# Reviewing a minibinder for the Enterobacteriaceae Dephospho-CoA kinase/protein folding accessory domain-containing protein

Target sequence: MRILTVVDYDEMWPTLFENERTLLQMTLGKVISRIHHIGSTSVPGLSAKPVIDILIEVANLEELDSLNQAMEGVGYTVRGENGILNRRYFTKGGNQRSHHIHAFATGDAQIIKHLAFRDYPY

Starting binder, the first parent sequence: QTGTVSLKLLKKIVQDEMLQDRLIRAVTAELKKVQKYKIKKYQLIIDEKNGILTAKVLAPEGTFIYRISLDENFNVTAELIEEKLN

The two are predicted to dock like this:
């Protein structure tokens, strides 16, 4: 049995994303090619699970793997692929999840899939 | 029996966050059509073992429980099965 809590759009969600984007940029530096706010919290006015989903594009997944301790240092749990090949998955907040990170190498089809899901929500 | 959902589909949804978001979008749209009062928040309860999908809607006026029907194309309908007014 799984329970998903759904709330109205919170106008603070873009701010929560930007705060975390800044932290991730400082933590991961040049490993990051691009950072995107994804998932339903990235769609203004859309009811969603109140978890900030973040997509990170990297040039090299092995370089990202070398920073797992740095990610743990800023509160993330390292999840590896967690069921999706060539993904790096990170979660923050324990049982009260606040952020999910999905990292892919540039060119991975999952990037377009996530961006399309965000950009065409209707 | 119309409230029963494919066990295989629900198991896929539980394991895939994007499918969860897709389900949430479909359920939210349907609840907005059928719910009398403004939805403050709701819980989507996925029983993948028994093939049951339930929405527990919280509004200032009370609690509303819906049985959710879902097909392979993410078409949803909501049937009110319990209501408790404050």
């Amino acid at each position: 049995m799984r329970i998903l809590t759904v709330v109205d759009y919170d106008e603070m969600w873009p701010t929560l994303f930007e705060n975390e984007r800044t932290l991730l940029q400082m933590t991961l530096g040049k490993v990051i090619s691009r950072i995107h706010h994804i998932g339903s919290t990235s769609v203004p006015g859309l009811s969603a699970k109140p978890v900030i989903d973040i997509l990170i594009e990297v040039a090299n997944l092995e370089e990202l793997d070398s920073l797992n301790q740095a990610m743990e240092g800023v509160g993330y749990t390292v999840r590896g692929e967690n069921g999706i090949l060539n993904r790096r998955y990170f979660t923050k907040g324990g049982n009260q999840r606040s952020h999910h990170i999905h990292a892919f190498a540039t060119g991975d089809a999952q990037i377009i899939k996530h961006l399309a899901f965000r950009d065409y929500p209707y | 029996q119309t409230g029963t959902v494919s066990l295989k589909l629900l198991k896929k949804i539980v394991q895939d966050e994007m499918l969860q978001d897709r389900l949430i979008r479909a359920v939210t749209a349907e609840l907005k059509k059928v719910q009398k009062y403004k939805i403050k928040k709701y819980q989507l309860i996925i029983d993948e073992k028994n093939g049951i999908l339930t929405a527990k809607v919280l509004a200032p006026e009370g609690t509303f429980i819906y049985r959710i029907s879902l097909d392979e194309n993410f078409n949803v309908t909501a049937e009110l099965i319990e209501e408790k007014l404050n």

All structures here are computer models, and the effects on binding were predicted from those modelled interfaces, not measured.

## Around R25 on helix 2

Round 1 tested R25A/L44I, which scored far below the parent sequence in silico. The binder's R25, on helix 2, had hydrogen-bonded to target S40 and to the backbone of target F117, while lying against L46, F117 and P121. A25 only grazed L46. Alanine is small and nonpolar, so it probably could not replace either the bonds or the contact area. On strand 1, I44 kept the backbone pairing with target L4 that L44 had made.

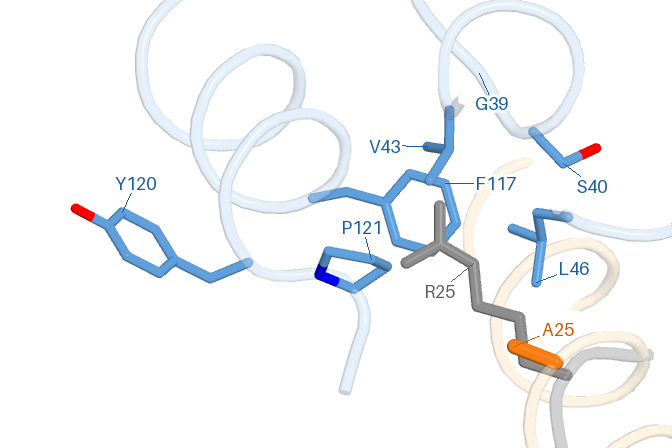
R25A in close-up, with the old side chain gray, the new one orange and the target's S40, L46, F117 and P121 among the residues in blue. Only one of the repeated predictions is pictured each time, with dashes for its possible hydrogen bonds; the text goes by what most predictions agree on, which may be fewer bonds.

Round 2 paired R25K with L44M, again on the original parent sequence, and was predicted to be harmful. K25 still touched target L46 and P121 and bonded to the backbone of P121, but it lost S40 and F117. Lysine keeps arginine's positive charge but has less capacity for hydrogen bonding, which may be why charge alone fell short. M44 preserved the backbone pairing with L4.

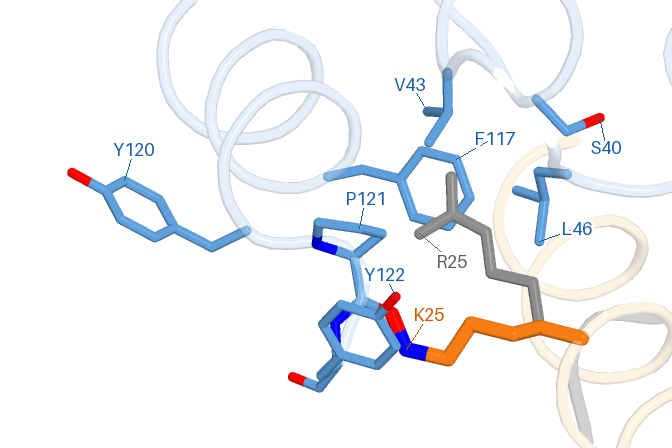
R25K beside target residues S40, L46, F117 and P121.

Round 3 combined D21F with R25D and ranked far worse by prediction. On helix 2, D21 had sat near target D53, an unfavorable pairing of like charges, and against F117. F21 gained broad contact with S40, L46, F117 and P121. D25, however, gave up all of arginine's contacts and met only target Y122. The likely cost was replacing a long, positive side chain with a short, negative one, though the two swaps were not separated.

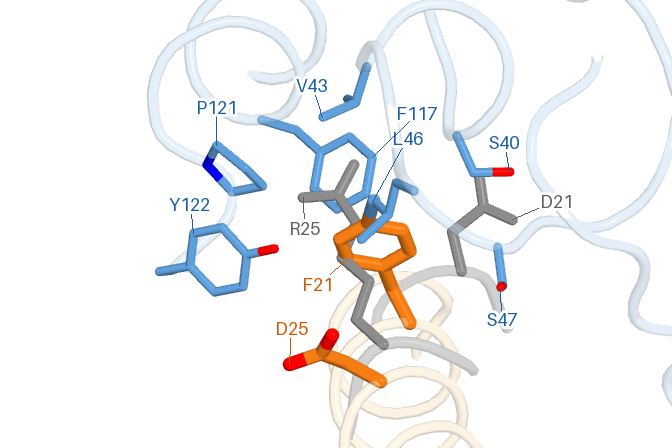
D21F and R25D near target residues S40, L46, F117, P121 and Y122.

## Strand 1 against the target's first strand

Round 4 made the swaps Y42F/I45E, and the computed result was about level with the parent sequence, which stayed in place. F42 kept both the backbone pairing with target V6 and the contact with its side chain, so the tyrosine's hydroxyl appears dispensable. E45 merely brushed target M1, R2 and I3, where I45 had rested firmly on M1 and I3.

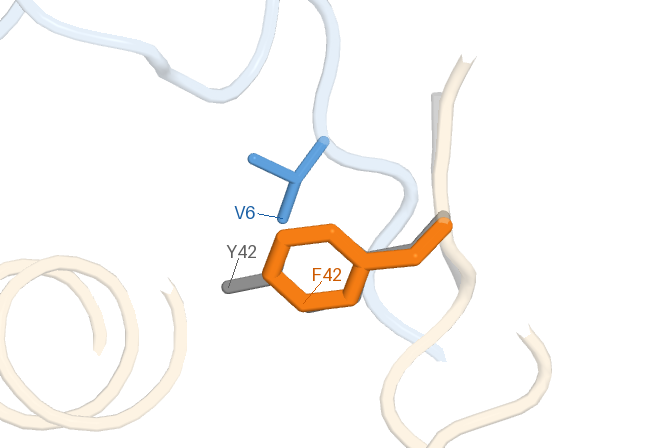
Y42F next to target V6.

Round 5 introduced L44I/I45W and was likewise predicted to be about neutral. I44 retained the backbone bonds to target L4, and W45 covered the same M1 and I3 as isoleucine had. The larger aromatic ring thus brought no new target residue into contact, and the binder's E48 lost its bond to the backbone of M1. The parent sequence was unchanged.

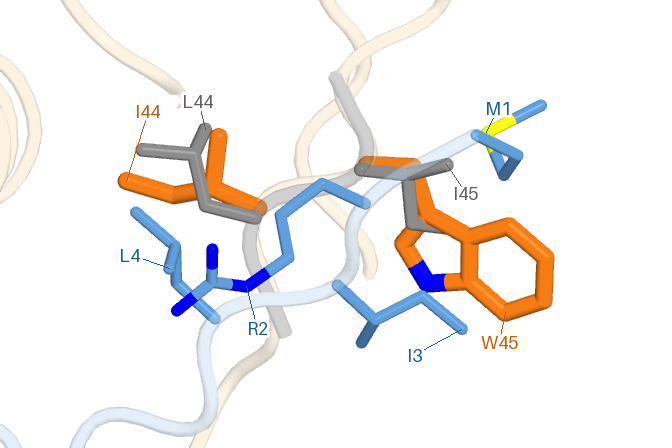
L44I and I45W near target residues M1, I3 and L4.

## Helix 2 and positions beyond it

Round 6 joined E17R, K32D and Y42F, and it underperformed the parent sequence in silico. On helix 2, E17 had hydrogen-bonded to target Y89, H100 and H102 despite lying near the like-charged D53. R17 formed a salt bridge with D53, but lost those three bonds and came close to the positive K49. That new repulsion may have offset the gain. D32 lost lysine's slight contact with S47, while F42 again kept its place against V6.

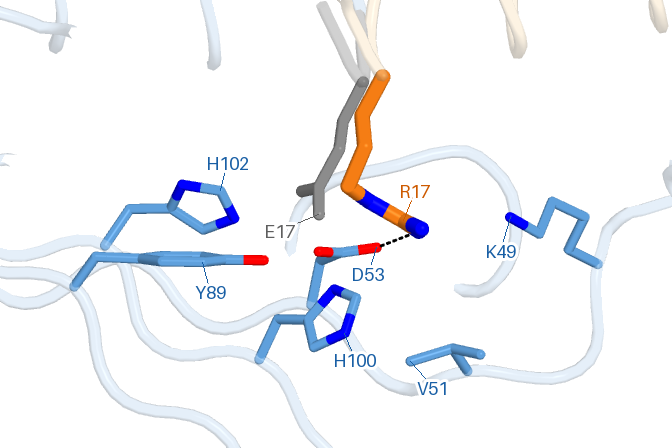
E17R among target residues K49, D53, Y89, H100 and H102.

Round 7 carried R25M/K32Y and was computed to be unfavorable. M25 stayed in contact with target L46, F117 and P121 and added Y122, but it lost arginine's hydrogen bonds to S40 and the F117 backbone. Methionine has no charge and is a poor hydrogen-bonding partner, a plausible reason for the drop. Y32 gained a bond to target D8, which did not rescue the combination.

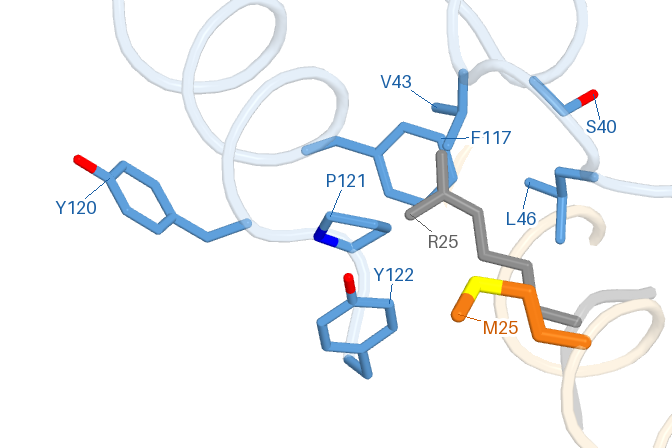
R25M near target residues S40, L46, F117, P121 and Y122.

Round 8 changed L7K in helix 1 and K49E in a binder loop, with a predicted effect close to nil. Neither position touched the target before or after, which fits the flat result. The parent sequence stayed as it was.

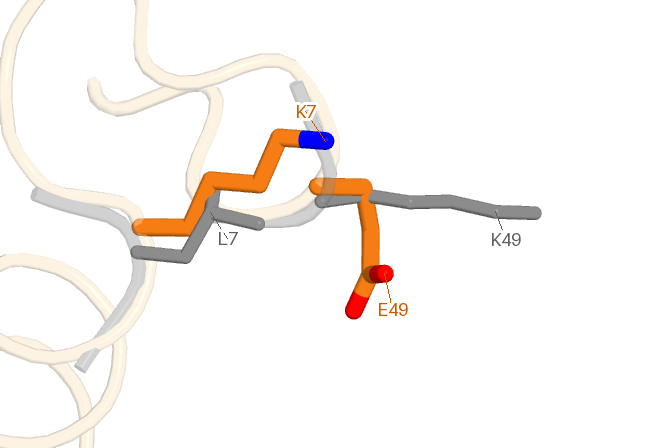
L7K and K49E, with no target residue close enough to be drawn.

Round 9 brought together E17D, M18L and E82D, and it scored above the parent sequence in silico. D17 kept the hydrogen bonds to target Y89, H100 and H102, rested against all three, and formed a salt bridge with target K49. L18 held the same surface as M18: K113, H114 and F117. Position 82 met nothing on the target. The shorter acid may suit this polar corner better, but the swaps were not tested singly. All three were carried forward into a new parent sequence.

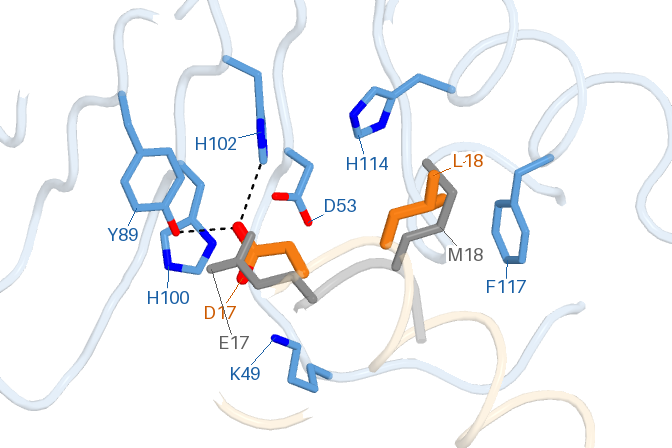
E17D and M18L near target residues K49, Y89, H100, H102, H114 and F117.

## Positions 17 to 21 on helix 2

Round 10 put Q20D/D21E into the new parent sequence and ranked far worse by prediction. Q20 had rested on target L4 and hydrogen-bonded to K49; D20 instead made salt bridges with R2 and K49. E21 kept a bond to S40 but lost contact with G39. Meanwhile D17 lost its salt bridge with K49 and its bond to H100. These mixed contacts do not fully explain so large a fall.

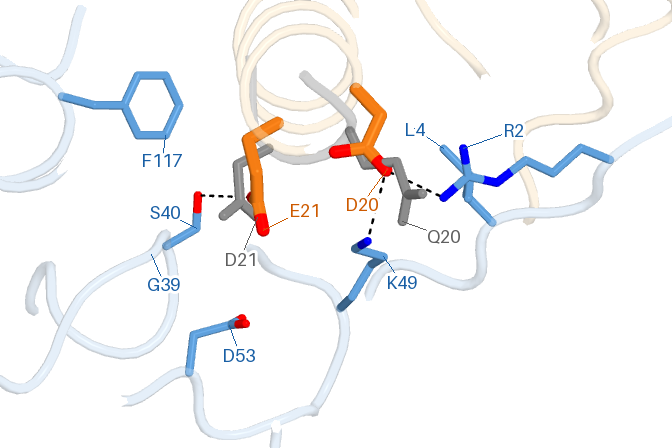
Q20D and D21E near target residues R2, L4, G39, S40 and K49.

Round 11 paired Q20W with I45A and was predicted to be strongly harmful. W20 still lay against target L4 but lost the hydrogen bond to K49, and A45 only skimmed M1, R2 and I3. The loss of nonpolar surface at position 45 may have contributed. D17 also lost its K49 salt bridge, so the blame cannot be assigned to one swap.

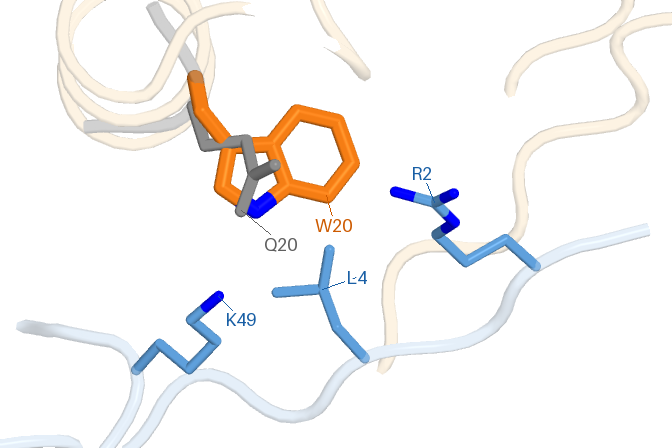
Q20W near target residues R2, L4 and K49.

Round 12 applied D17E/L18A/I39F, and the computed outcome was far below the parent sequence. E17 kept the salt bridge with target K49 but no longer reached Y89, H100 or H102. A18 lost K113, H114 and F117 altogether, plausibly because alanine is too small to fill leucine's place. F39, in a loop, made only the same slight contact with D8 as I39.

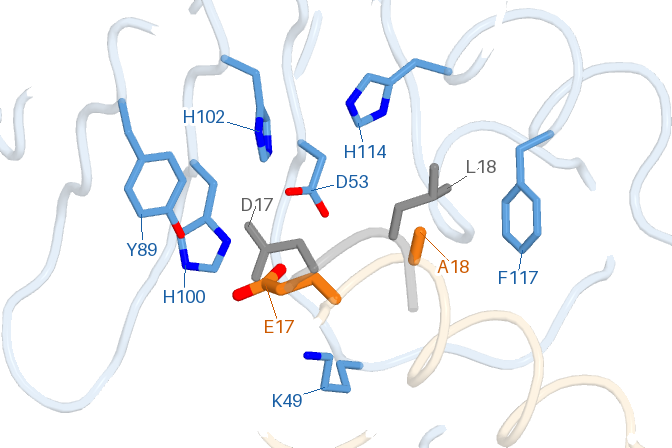
D17E and L18A near target residues K49, Y89, H100, H102, H114 and F117.

Round 13 tried V14I, L18E and I45F, a set computed to be highly unfavorable. I14 and F45 kept their predecessors' contacts, with R2 and with M1 and I3 respectively. E18 retained only a light touch on H114. A charged side chain is a poor match for the greasy face of F117, which probably hurt, although D17 also lost H102.

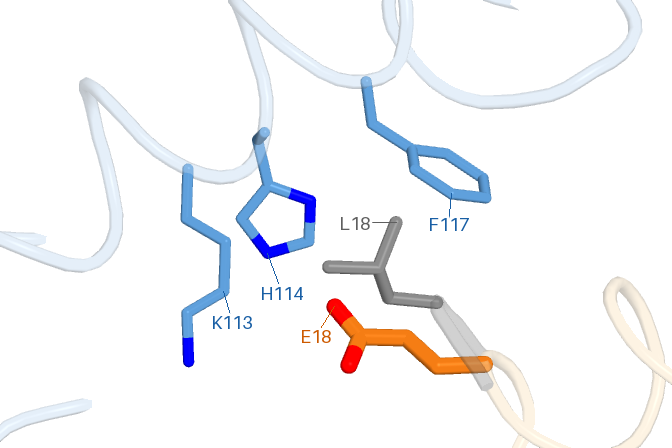
L18E near target residues K113, H114 and F117.

Round 14 assembled D17T/L18K/Q43Y and vastly underperformed the parent sequence in silico. T17 lost the bonds to target Y89, H100 and H102 and the salt bridge with K49. K18 kept H114 but lost K113 and F117. Threonine's lack of charge and lysine's likeness in charge to K113 could both have counted. On strand 1, Y43 held I3 and added T5, with no visible rescue.

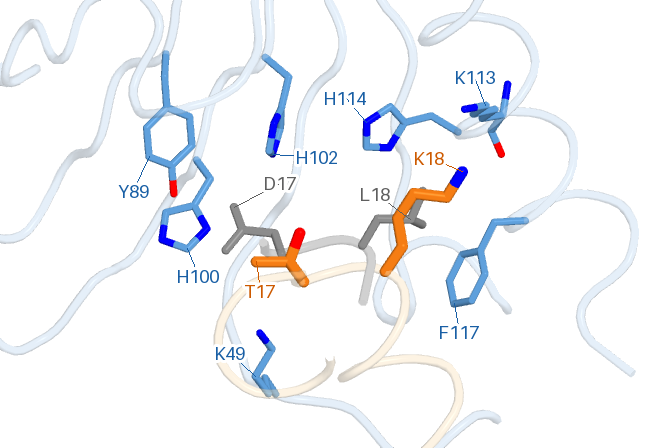
D17T and L18K near target residues K49, Y89, H100, H102, K113, H114 and F117.

## Helix 2 and strand 1 together

Round 15 set R25F alongside I39R and was predicted to be worse. In this parent sequence, R25 bonded to the backbone of target P121 and lay against P121 and F117. F25 touched L46, F117, P121 and Y122 but lost the bond, which a phenylalanine side chain cannot supply. R39 gained contact with the acidic D8, without lifting the pair.

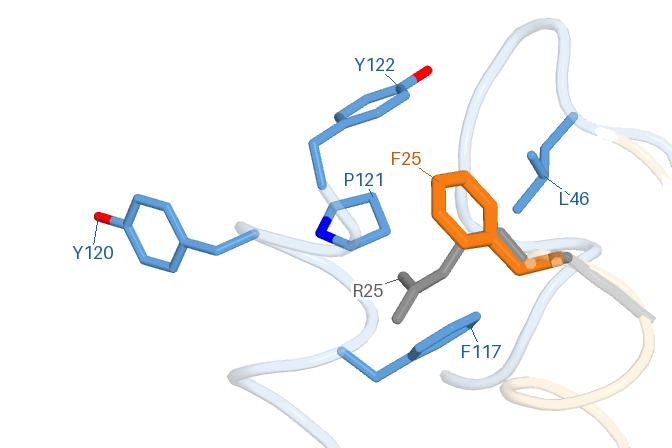
R25F near target residues L46, F117, P121 and Y122.

Round 16 grouped K40V/K41E/I45M on strand 1 and was computed to be unfavorable. V40 lost lysine's light contact with target D8, E41 only grazed V7 where K41 had rested against it, and M45 kept I3 but lost M1. Giving up positive charge near acidic D8 may have hurt, though three swaps moved at once.

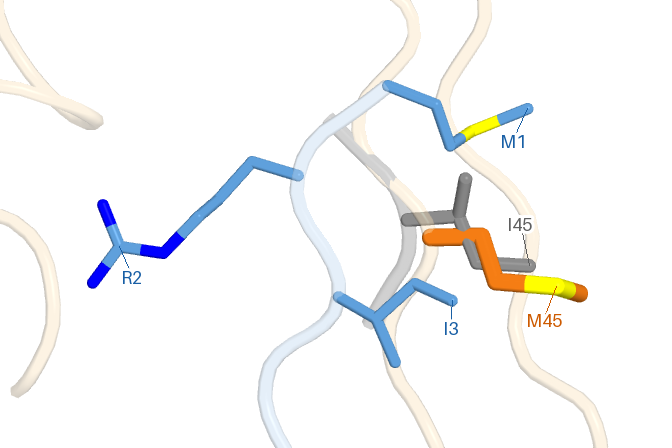
I45M near target residues M1 and I3.

Round 17 united Q20E, D21S and Y42I, and by prediction it ranked far worse. E20 kept L4 and gained salt bridges with target R2 and K49. S21 lost the bonds to S40, I42 kept only its backbone pairing with V6, and D17 lost K49, H100 and H102. The added charge pairs evidently did not make up for the other changes in the model.

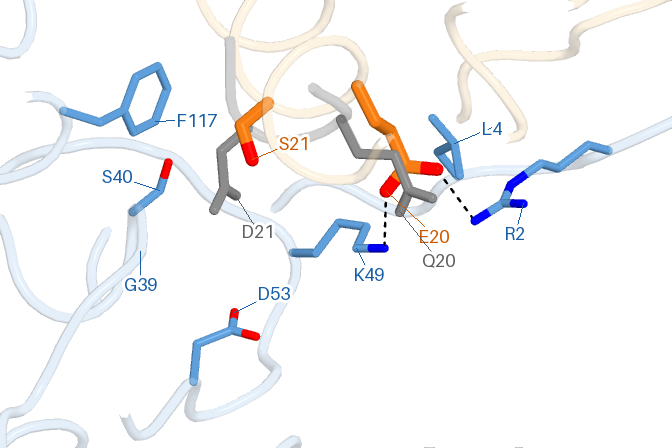
Q20E and D21S near target residues R2, L4, S40, K49 and F117.

Round 18 coupled L18Q with I46H and scored far below the parent sequence in silico. Q18 hydrogen-bonded to target H114 but lost K113 and F117, where a polar side chain is probably a weaker match than leucine. H46 kept its backbone pairing with R2 but lost side-chain contact with R2 and L4.

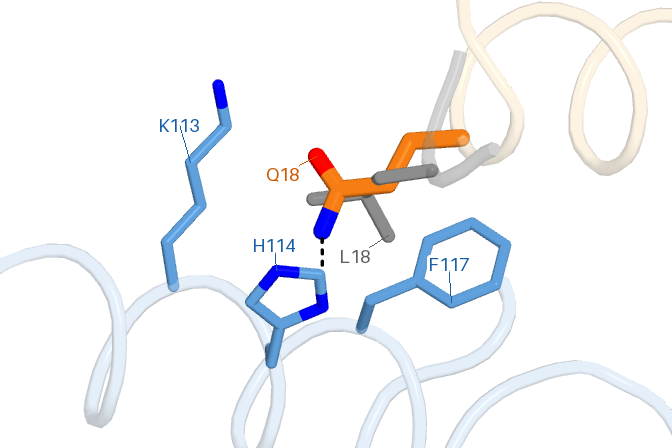
L18Q near target residues K113, H114 and F117.

Round 19 made the swaps Q43K on strand 1 and S69G on strand 3, and was predicted to be helpful. K43 rested against target I3 just as Q43 had, and position 69 met nothing on the target before or after. The contacts therefore do not explain the gain, nor say which swap mattered. Both were carried forward.

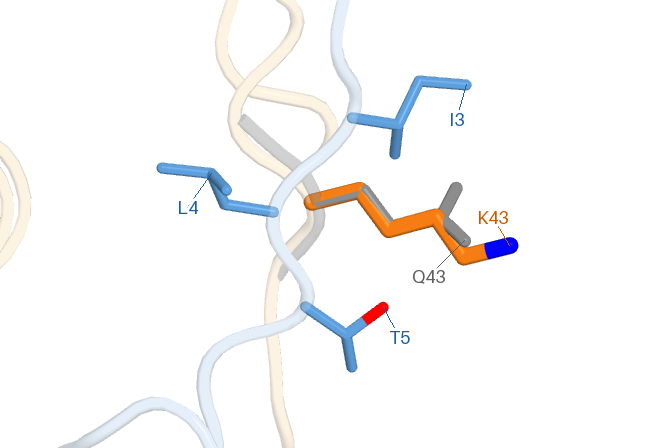
Q43K near target residues I3, L4 and T5.

## The complete interface

The best design overall carries E17D/M18L/Q43K/S69G/E82D and is predicted to rank far better than the start: QTGTVSLKLLKKIVQDDLLQDRLIRAVTAELKKVQKYKIKKYKLIIDEKNGILTAKVLAPEGTFIYRIGLDENFNVTAELIDEKLN

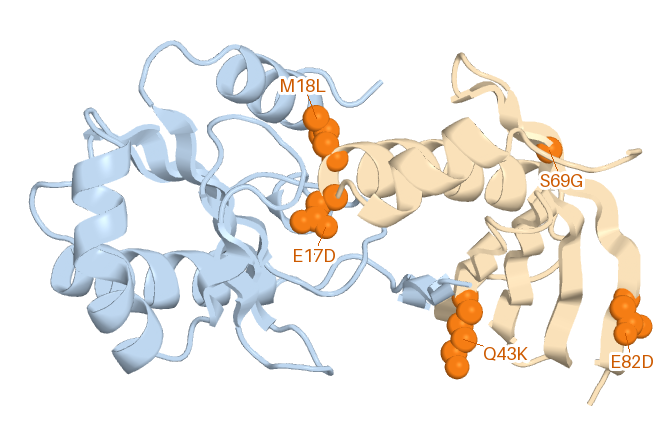
The whole final complex, with the target pale blue, the binder pale orange and the side chains that differ from the start shown as orange spheres.

## What this target wants from a binder

The predictions favor two cooperating surfaces. On helix 2, position 17 wants a short acid: aspartate meets target K49, Y89, H100 and H102, while arginine, threonine and a return to glutamate all came in losing sets. Position 18 wants a medium-sized nonpolar side chain against K113, H114 and F117. Leucine appeared in the better designs, and alanine, glutamate, lysine and glutamine all came in sets that fell far.

Position 25 favors arginine, which combines reach, charge and hydrogen bonding near F117 and P121. Alanine, lysine, aspartate, methionine and phenylalanine all accompanied losses, so neither charge nor greasy contact alone seemed enough. Keeping Q20 and D21 is the cautious choice, since every set that changed them ranked far worse, always with other swaps present.

Strand 1 pairs with the target's first strand through the backbones of Y42, L44 and I46, which leaves some side-chain freedom. Phenylalanine at 42 and isoleucine at 44 looked tolerable. Position 45 gave mixed results: glutamate and tryptophan came in neutral pairs, but alanine, phenylalanine and methionine in losing sets. Lysine at 43 is favored only provisionally, because it arrived with S69G.

What to avoid, on these predictions, is trading the polar contacts of helix 2 for bulk, putting charge or polarity at position 18, and assuming that a new salt bridge will pay for the contacts it displaces.